# An antibody Fv against a TlpA family disulfide reductase

A tryptophan, lying just ahead of the Cys-Gly-Pro-Cys motif, was the landmark of this site on a TlpA family protein disulfide reductase from Bacteroidota. All structures and binding effects described here were predicted by computer, and none was measured.

Target sequence, possibly a single domain: MPGPDGKVRKLSSYKGKVVLIDFWASWCGPCRKANPMVVDIYNRYKSKGFDVFSVSLDGVDSRTSAQIQDQQQLNQIIDQQKTRWLAAIQQDQLTWDGHVSDLKKWECAPAQEYGVRSIPQTFLVGRDGKIVALNPKFDLEEQVKKYL

Starting Fv: VH: EVQLQQSGPELVQPGASVKISCKTSGYTSTFYVTHWVKQSHGKSLEWIGGILPKFDLTSYKQSFKDKATLTVDKSSSTAYMELNSLTSEDSAVYYCATGVLEYWGQGTLVTVSA VL: DILLTQSPAILSVSPGERVSFSCRASQSISIFLHWFQQRINGSPRLLIEYATDLKSGIPSRFSGSGSGTDFTLTINSVESEDIADYYCQQFYNLPLTFGSGTKLEIK

Here is the predicted structure of the unmutated complex.
Amino acid sequence: MPGPDGKVRKLSSYKGKVVLIDFWASWCGPCRKANPMVVDIYNRYKSKGFDVFSVSLDGVDSRTSAQIQDQQQLNQIIDQQKTRWLAAIQQDQLTWDGHVSDLKKWECAPAQEYGVRSIPQTFLVGRDGKIVALNPKFDLEEQVKKYL
Amino acid sequence: EVQLQQSGPELVQPGASVKISCKTSGYTSTFYVTHWVKQSHGKSLEWIGGILPKFDLTSYKQSFKDKATLTVDKSSSTAYMELNSLTSEDSAVYYCATGVLEYWGQGTLVTVSA
Amino acid sequence: DILLTQSPAILSVSPGERVSFSCRASQSISIFLHWFQQRINGSPRLLIEYATDLKSGIPSRFSGSGSGTDFTLTINSVESEDIADYYCQQFYNLPLTFGSGTKLEIK
């Protein structure tokens, strides 16, 4: 899926790292409040092989897009959602490279593949690519250290 | 501790340009995104724009789109704002701030006099 | 652009009194509102994040409440060092916008 700069990013490129997969959105208050903790852990452990891969549920779903008959109006709404996504990355200082969104809200393919039905939702992935923790929160630092 | 140090005051003539600097220290391993804010004397704060250096993305309030230019020198951790075609309405204190607006520079007074 | 309307423009109170600052948004901004303090000749200082969350290092006499369109900053016992202008700021949409401010005076 494309990142903020339009370039495609893939989770497979994170092989060999301990990776937090973070499903979030700019409109998700609890997600936003959790970001400083993730930022702190990222900055302290990035040199040791920890990274973050953030999947944003910003955008519009097919139900909303079907109700908007003017394509120019639909494009403007999508651009507003993209703008909110990018502004949130900037404001929350989410400085890691791994940011992706297809701007399809809950119809985001990774969210469906991982069975994500509410956010915030995270998965910690070990260096071998296997999920080693589901939705770590206040114990995230301990889990990261365990699998580094 | 994050510190934002801005360049000093500017006294300029109408029609000129100025370039204000904002040097960030304290998080040298992580560069914070910089916002720019205008405050005219006795008035509220007005967001000018912000820059996201990681992805080379810049956003502006529409009224400043042709007035201000935001740049970053990544090698020196210094953000810049250039204001062009100055008029007396541009006389103000200009602040830089981090992406979460937690840390602010000391302000740079720009005075445009006839 | 989202308009933030602060009222009153000036609050004049005695030390030790409880004071409340009002901020109303022109549309729902959920909890995406910050409160700032600015003393004379000073830079803005972040007090409250996300409408209700007290920033680390800010005295506990400050609190925030509200969501949607109506927000309140409260100082439960005003001290002389609290003389300042107070601003709300929304970060729901770009452009980021600030309220017009409320000046707190101590009498």

Binder residues carry H: or L: for the heavy or light chain and are numbered sequentially along each, while target residues have no prefix. Initially the light chain covered that tryptophan, Trp27, together with Arg32, Lys33 and Arg84. The heavy chain lay over Gln90, Gln91 and Gln93 and reached Pro4 and His99. Each trial was made from, and compared with, the best design so far, called the reference.

## CDR-H2 and the surrounding loops

Trial 1 combined H:Ser29 to Asn, H:Phe55 to Ser, L:Tyr50 to Phe and L:Asp53 to Ser, and predicted affinity was far lower. No reliable pose emerged. In the reference, H:Ser29 had no steady partner, H:Phe55 rested on Pro4 and His99, L:Tyr50 lay against Arg32 and Lys33, and L:Asp53 formed a salt bridge with Lys33. Losing a ring or a charge could have mattered, but the effects were inseparable.

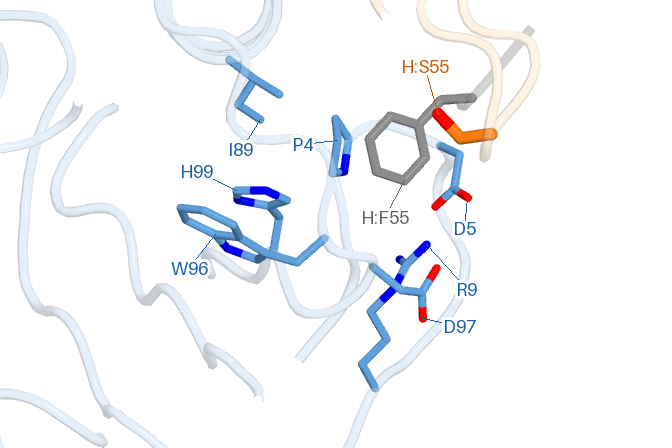
H:Phe55 to Ser near Pro4, Asp97 and His99, with the old side chain in gray, the new in orange and target residues in blue. In every panel, a dashed line is a polar contact in that particular model; only those that persist from model to model count as bonds in the text.

Trial 2 introduced H:Tyr32 to Phe, H:Leu52 to Phe, H:Leu57 to Ala and L:Ile31 to Leu. Predicted affinity was much lower, and the pose was again uncertain. H:Tyr32 had contacted Gln93, H:Leu52 Gln90, and H:Leu57 Pro4 and Leu86, while L:Ile31 only grazed Gly29 and Lys33. Enlarging one CDR-H2 leucine while shortening another may have spoiled the fit.

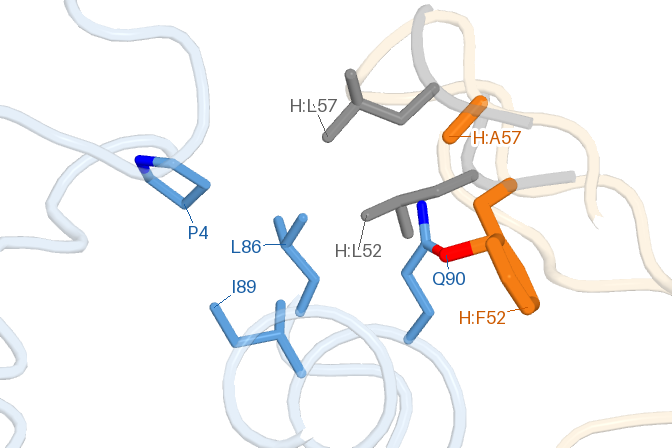
H:Leu52 to Phe and H:Leu57 to Ala, with Pro4, Leu86, Ile89 and Gln90.

H:Ser59 to Ala, in trial 3, also gave far lower predicted affinity. The serine had only brushed Gln90, yet without its hydroxyl the complex could not be placed with confidence. So faint a contact did not explain the size of the loss, and the starting design remained the reference.

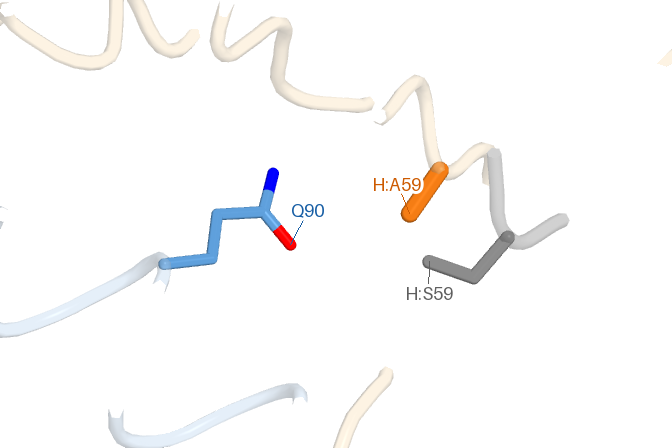
H:Ser59 to Ala beside Gln90.

## Gln90 and Lys33

In trial 4, H:His35 to Asn gave higher predicted affinity and became the reference. The histidine in CDR-H1 had made only marginal contact with Gln90 and Gln91, whereas asparagine hydrogen-bonded to Gln90. Amides can both donate and accept hydrogen bonds, which probably made this a good match for glutamine.

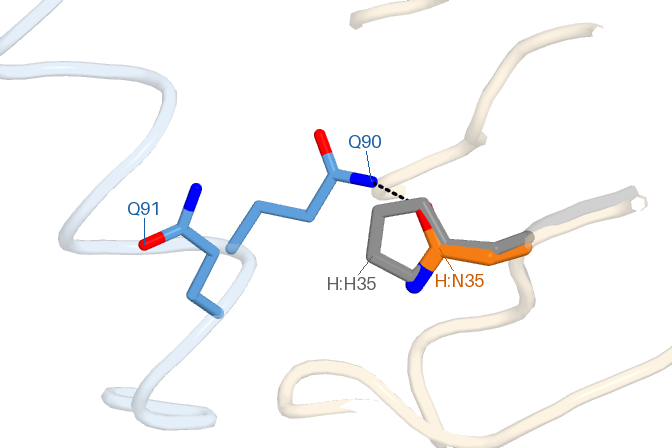
H:His35 to Asn with Gln90 and Gln91.

Trial 5 tested L:Asp53 to Asn in CDR-L2, and predicted affinity was far lower. The salt bridge with Lys33 dwindled to a glancing contact. Elsewhere, L:Tyr92 lost its backbone hydrogen bond to Arg84 and packing on Gln91 and Thr83 loosened, despite gains at Ile89, Gly29 and Arg32. Since asparagine keeps aspartate's shape, the missing charge was the likely cause.

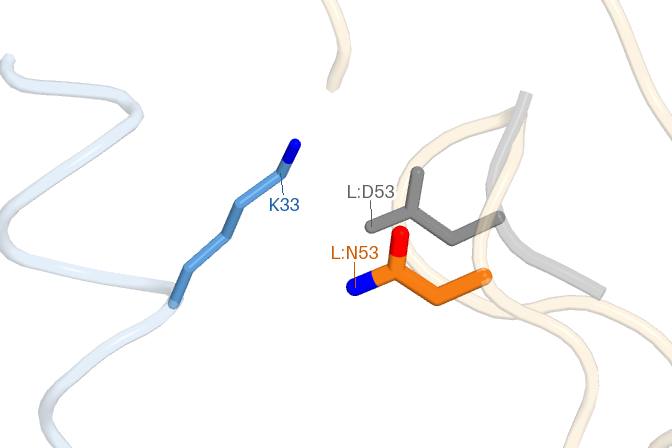
L:Asp53 to Asn opposite Lys33.

Trial 6 brought together H:Val33 to Leu, H:Asn35 back to His, L:Asp53 to Thr and L:Tyr92 to Asp. The result was much lower predicted affinity and no dependable pose. These mutations replaced the valine and asparagine that met Gln90, the acid paired with Lys33, and the ring against Arg84. The lost acid might have sufficed, given trial 5, but no single cause was isolated.

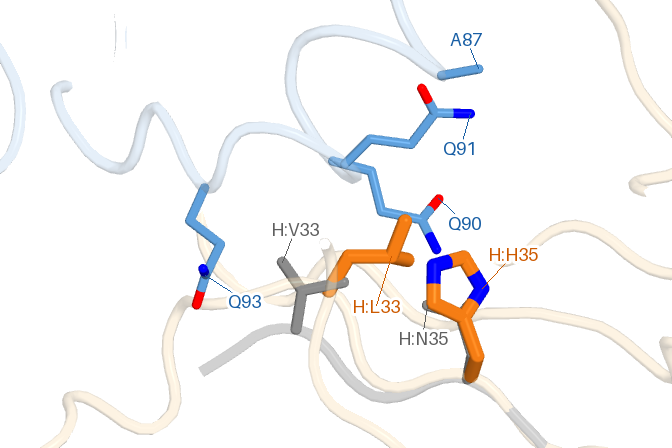
H:Val33 to Leu and H:Asn35 to His, laid onto the earlier design's pose near Gln90, Gln91 and Gln93.

## The helix from Thr83 and the loop beyond it

With L:Leu94 to Val, in trial 7, predicted affinity was essentially unchanged, and the reference stood. The shorter CDR-L3 side chain still met Thr83 but no longer reached Ala87, and L:Asn93 stopped packing against Arg84. That packing apparently contributed little.

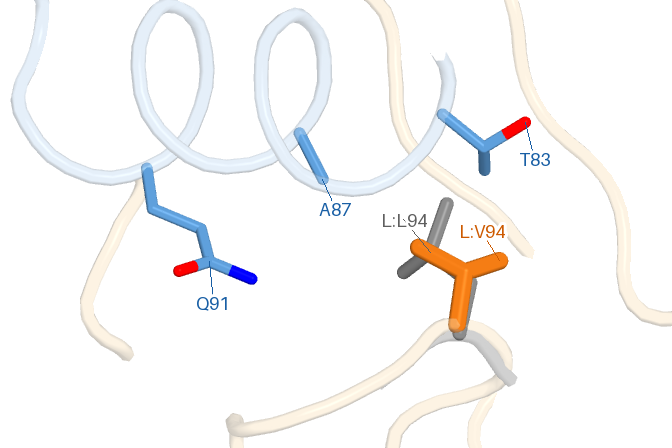
L:Leu94 to Val with Thr83, Ala87 and Gln91.

Trial 8 changed H:Val100 to Pro in CDR-H3. Predicted affinity was higher, and the mutation was carried forward. Valine had packed against Gln91 and shared a backbone hydrogen bond with it, whereas proline, which lacks a backbone NH, lay against Gln93. Stiffening this short loop may have repaid the lost bond.

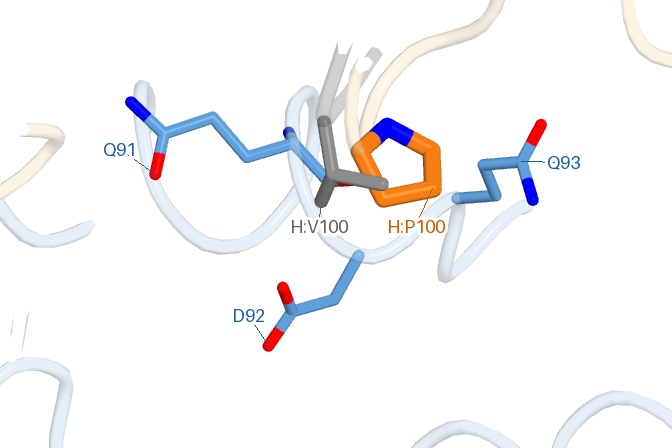
H:Val100 to Pro near Gln91, Asp92 and Gln93.

Trial 9 joined H:Phe31 to Asp, H:Tyr32 to Ile, H:Asn35 to Tyr and H:Phe55 to Leu. Higher predicted affinity made this the new reference. H:Phe31 had rested on Gln93, but the aspartate formed a salt bridge with Lys46 and contacted Thr95. H:Asn35 had by then nearly lost touch with Gln90, whereas tyrosine spanned Gln90 and Gln91 and hydrogen-bonded to the latter's backbone. Neither residue at H:32 had a steady partner, and H:Leu55 only skimmed the target where phenylalanine had packed on Pro4, Asp97 and His99.

Nearby, hydrogen bonds appeared from H:Tyr27 to Gln93, H:Ser29 to Lys46 and H:Lys54 to Tyr42, while H:Leu52 left Ile89 and H:Lys54 left Asp97. The new polar network plausibly outweighed the lost packing, although no one mutation could be credited.

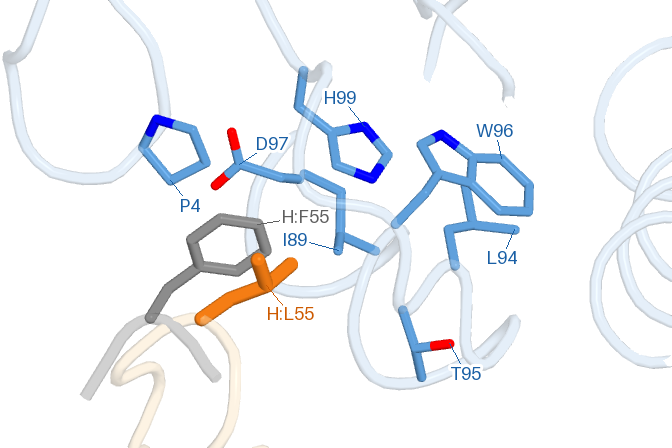
H:Phe55 to Leu among Pro4, Ile89, Thr95, Asp97 and His99.

## Trp27, Gln90 and Arg84

Predicted affinity was lower for L:Phe32 to Ile in trial 10. This CDR-L1 position kept Gly29 and Arg32 but lost Trp27. Gains elsewhere, including a hydrogen bond from H:Tyr35 to Gln91, did not compensate. A branched aliphatic chain was probably a poor substitute for a broad ring against tryptophan.

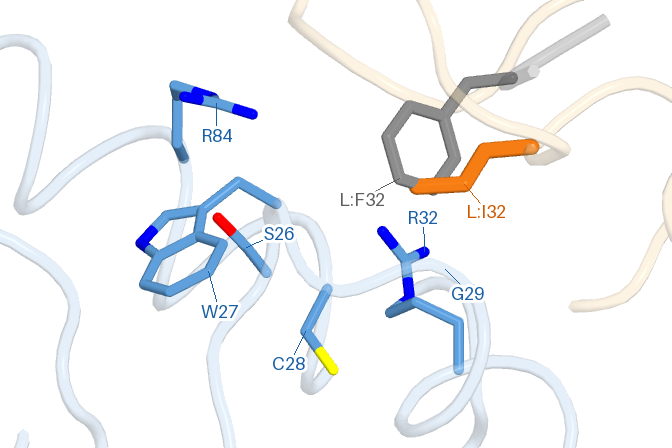
L:Phe32 to Ile with Trp27, Gly29 and Arg32.

H:Ile51 to Leu, in trial 11, left predicted affinity about level and was not kept. Either isomer made only slight contact with Gln90, and renewed packing of H:Leu52 against Ile89 brought no clear benefit.

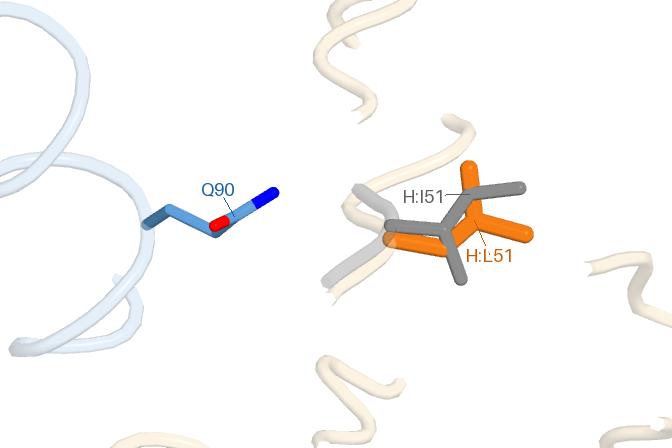
H:Ile51 to Leu near Gln90.

Trial 12 tried L:Asn93 to Tyr, with little change in predicted affinity. The ring preserved packing against Arg84 but gave up asparagine's hydrogen bond to it. L:Tyr92 gained contact with Trp27, and L:Phe91 lost contact with Arg32.

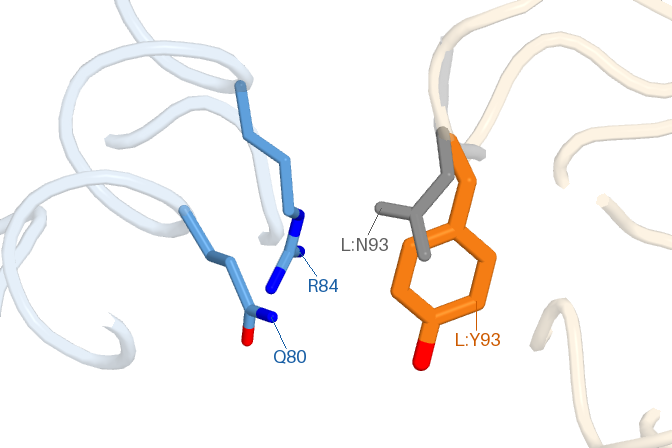
L:Asn93 to Tyr with Gln80 and Arg84.

For L:Asn93 to Ala, in trial 13, predicted affinity was again similar, even though alanine had no steady contact with the target. Together these variants suggested that the side chain was dispensable, perhaps because L:Tyr92 already held Arg84. Neither displaced the reference.

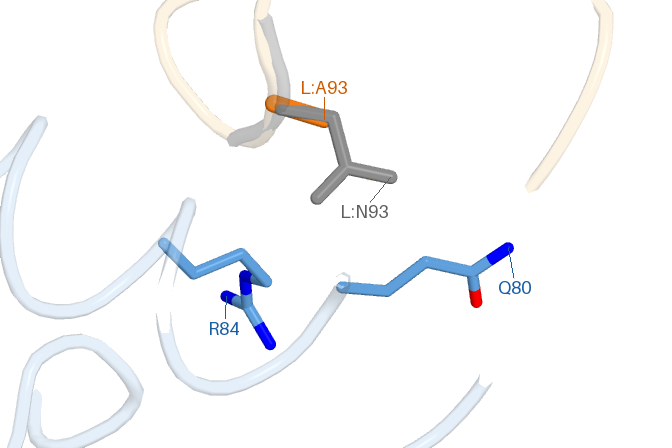
L:Asn93 to Ala with Gln80 and Arg84.

## The glutamine cluster and its flanks

Trial 14, H:Gly99 to Glu, produced far lower predicted affinity. Glycine had sat lightly beside Gln90, Gln91 and Gln93. Glutamate packed against Gln93 and made a backbone hydrogen bond to it, but H:Pro100 lost Gln93 and H:Ser29 lost its bond to Lys46. A long, charged side chain probably crowded this part of CDR-H3.

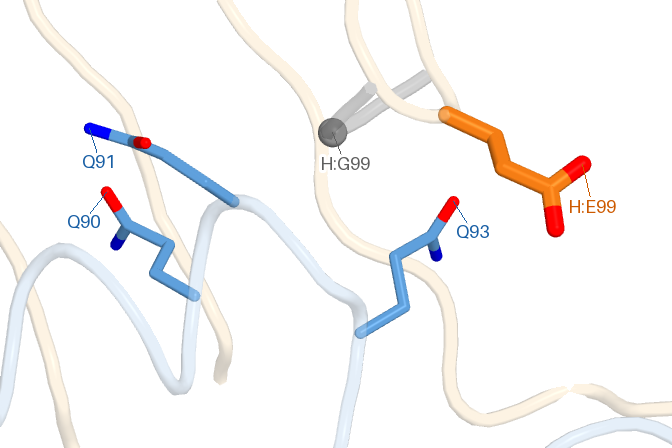
H:Gly99 to Glu among Gln90, Gln91 and Gln93.

In trial 15, L:Tyr50 to Leu led to lower predicted affinity. Leucine still packed against Arg32 and Lys33, while H:Tyr35 gained a hydrogen bond to Gln91 and H:Leu57 left Ile89. These contacts did not clearly explain the decline, though an aromatic face can attract cationic side chains in a way that leucine cannot.

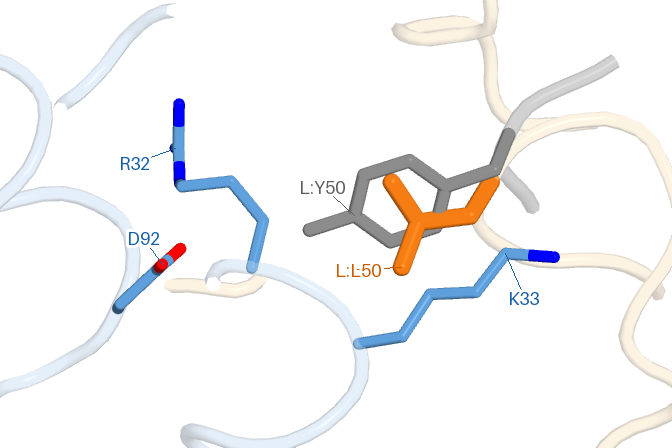
L:Tyr50 to Leu with Arg32, Lys33 and Asp92.

Trial 16 made the mutation L:Leu96 to Phe, and predicted affinity hardly moved. The larger CDR-L3 residue turned a faint contact with Gln91 into firm packing, but L:Phe91 lost Arg32, possibly cancelling the gain. Leucine was retained.

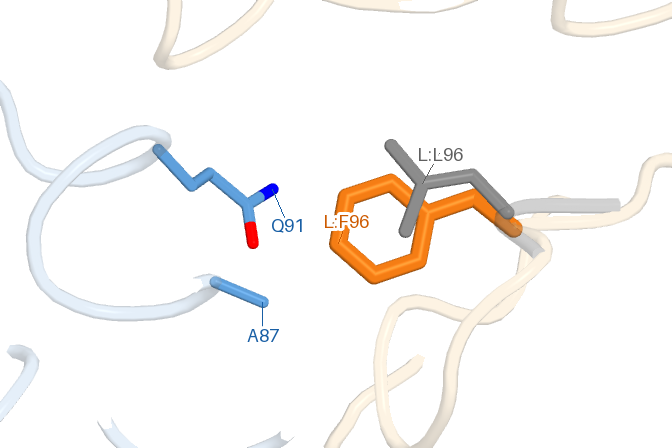
L:Leu96 to Phe near Ala87 and Gln91.

H:Lys54 to Asn, in trial 17, gave comparable predicted affinity and was not adopted. Lysine had hydrogen-bonded to Tyr42 and the backbone of Thr95, whereas asparagine merely brushed Thr95. H:Leu52 replaced H:Leu57 against Ile89, and H:Leu55 met Asp97. The lysine's bonds were either worth little or offset by this repacking.

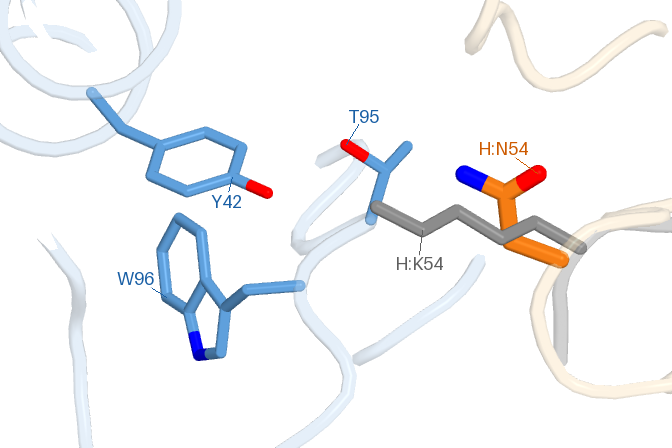
H:Lys54 to Asn with Tyr42, Thr95 and Trp96.

## What the site favored

The best design was that of trial 9, with a confidently modelled interface and far higher predicted affinity than the start. It carried H:Asp31, H:Ile32, H:Tyr35, H:Leu55 and H:Pro100, and its light chain was unchanged.

Final Fv: VH: EVQLQQSGPELVQPGASVKISCKTSGYTSTDIVTYWVKQSHGKSLEWIGGILPKLDLTSYKQSFKDKATLTVDKSSSTAYMELNSLTSEDSAVYYCATGPLEYWGQGTLVTVSA VL: DILLTQSPAILSVSPGERVSFSCRASQSISIFLHWFQQRINGSPRLLIEYATDLKSGIPSRFSGSGSGTDFTLTINSVESEDIADYYCQQFYNLPLTFGSGTKLEIK

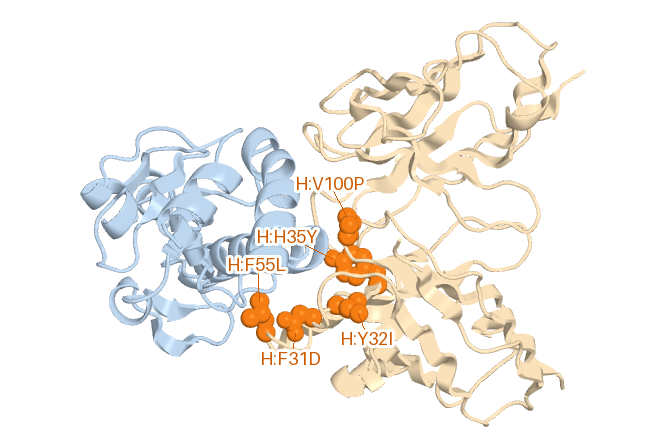
The final complex, with the target in pale blue, the binder in pale orange and side chains that differ from the start as orange spheres.

On the light chain, the predictions favored an acid at L:53 for Lys33 and aromatic rings at L:32 and L:50, facing Trp27, Arg32 and Lys33. On the heavy chain, they favored a side chain at H:35 able to hydrogen-bond with Gln90 or Gln91, glycine at H:99 and proline at H:100 beside Gln93, and serine at H:59, which bonded to Gln90 in the final model. Pairing H:Asp31 with Lys46 and choosing tyrosine at H:35 were supported only as part of a group of mutations.

Positions H:51, H:54, L:93, L:94 and L:96 tolerated the substitutions tried. The changes to avoid, by these predictions, were neutralizing L:Asp53, exchanging the L:32 or L:50 ring for an aliphatic chain, removing the H:Ser59 hydroxyl and filling H:99 with a large, charged residue.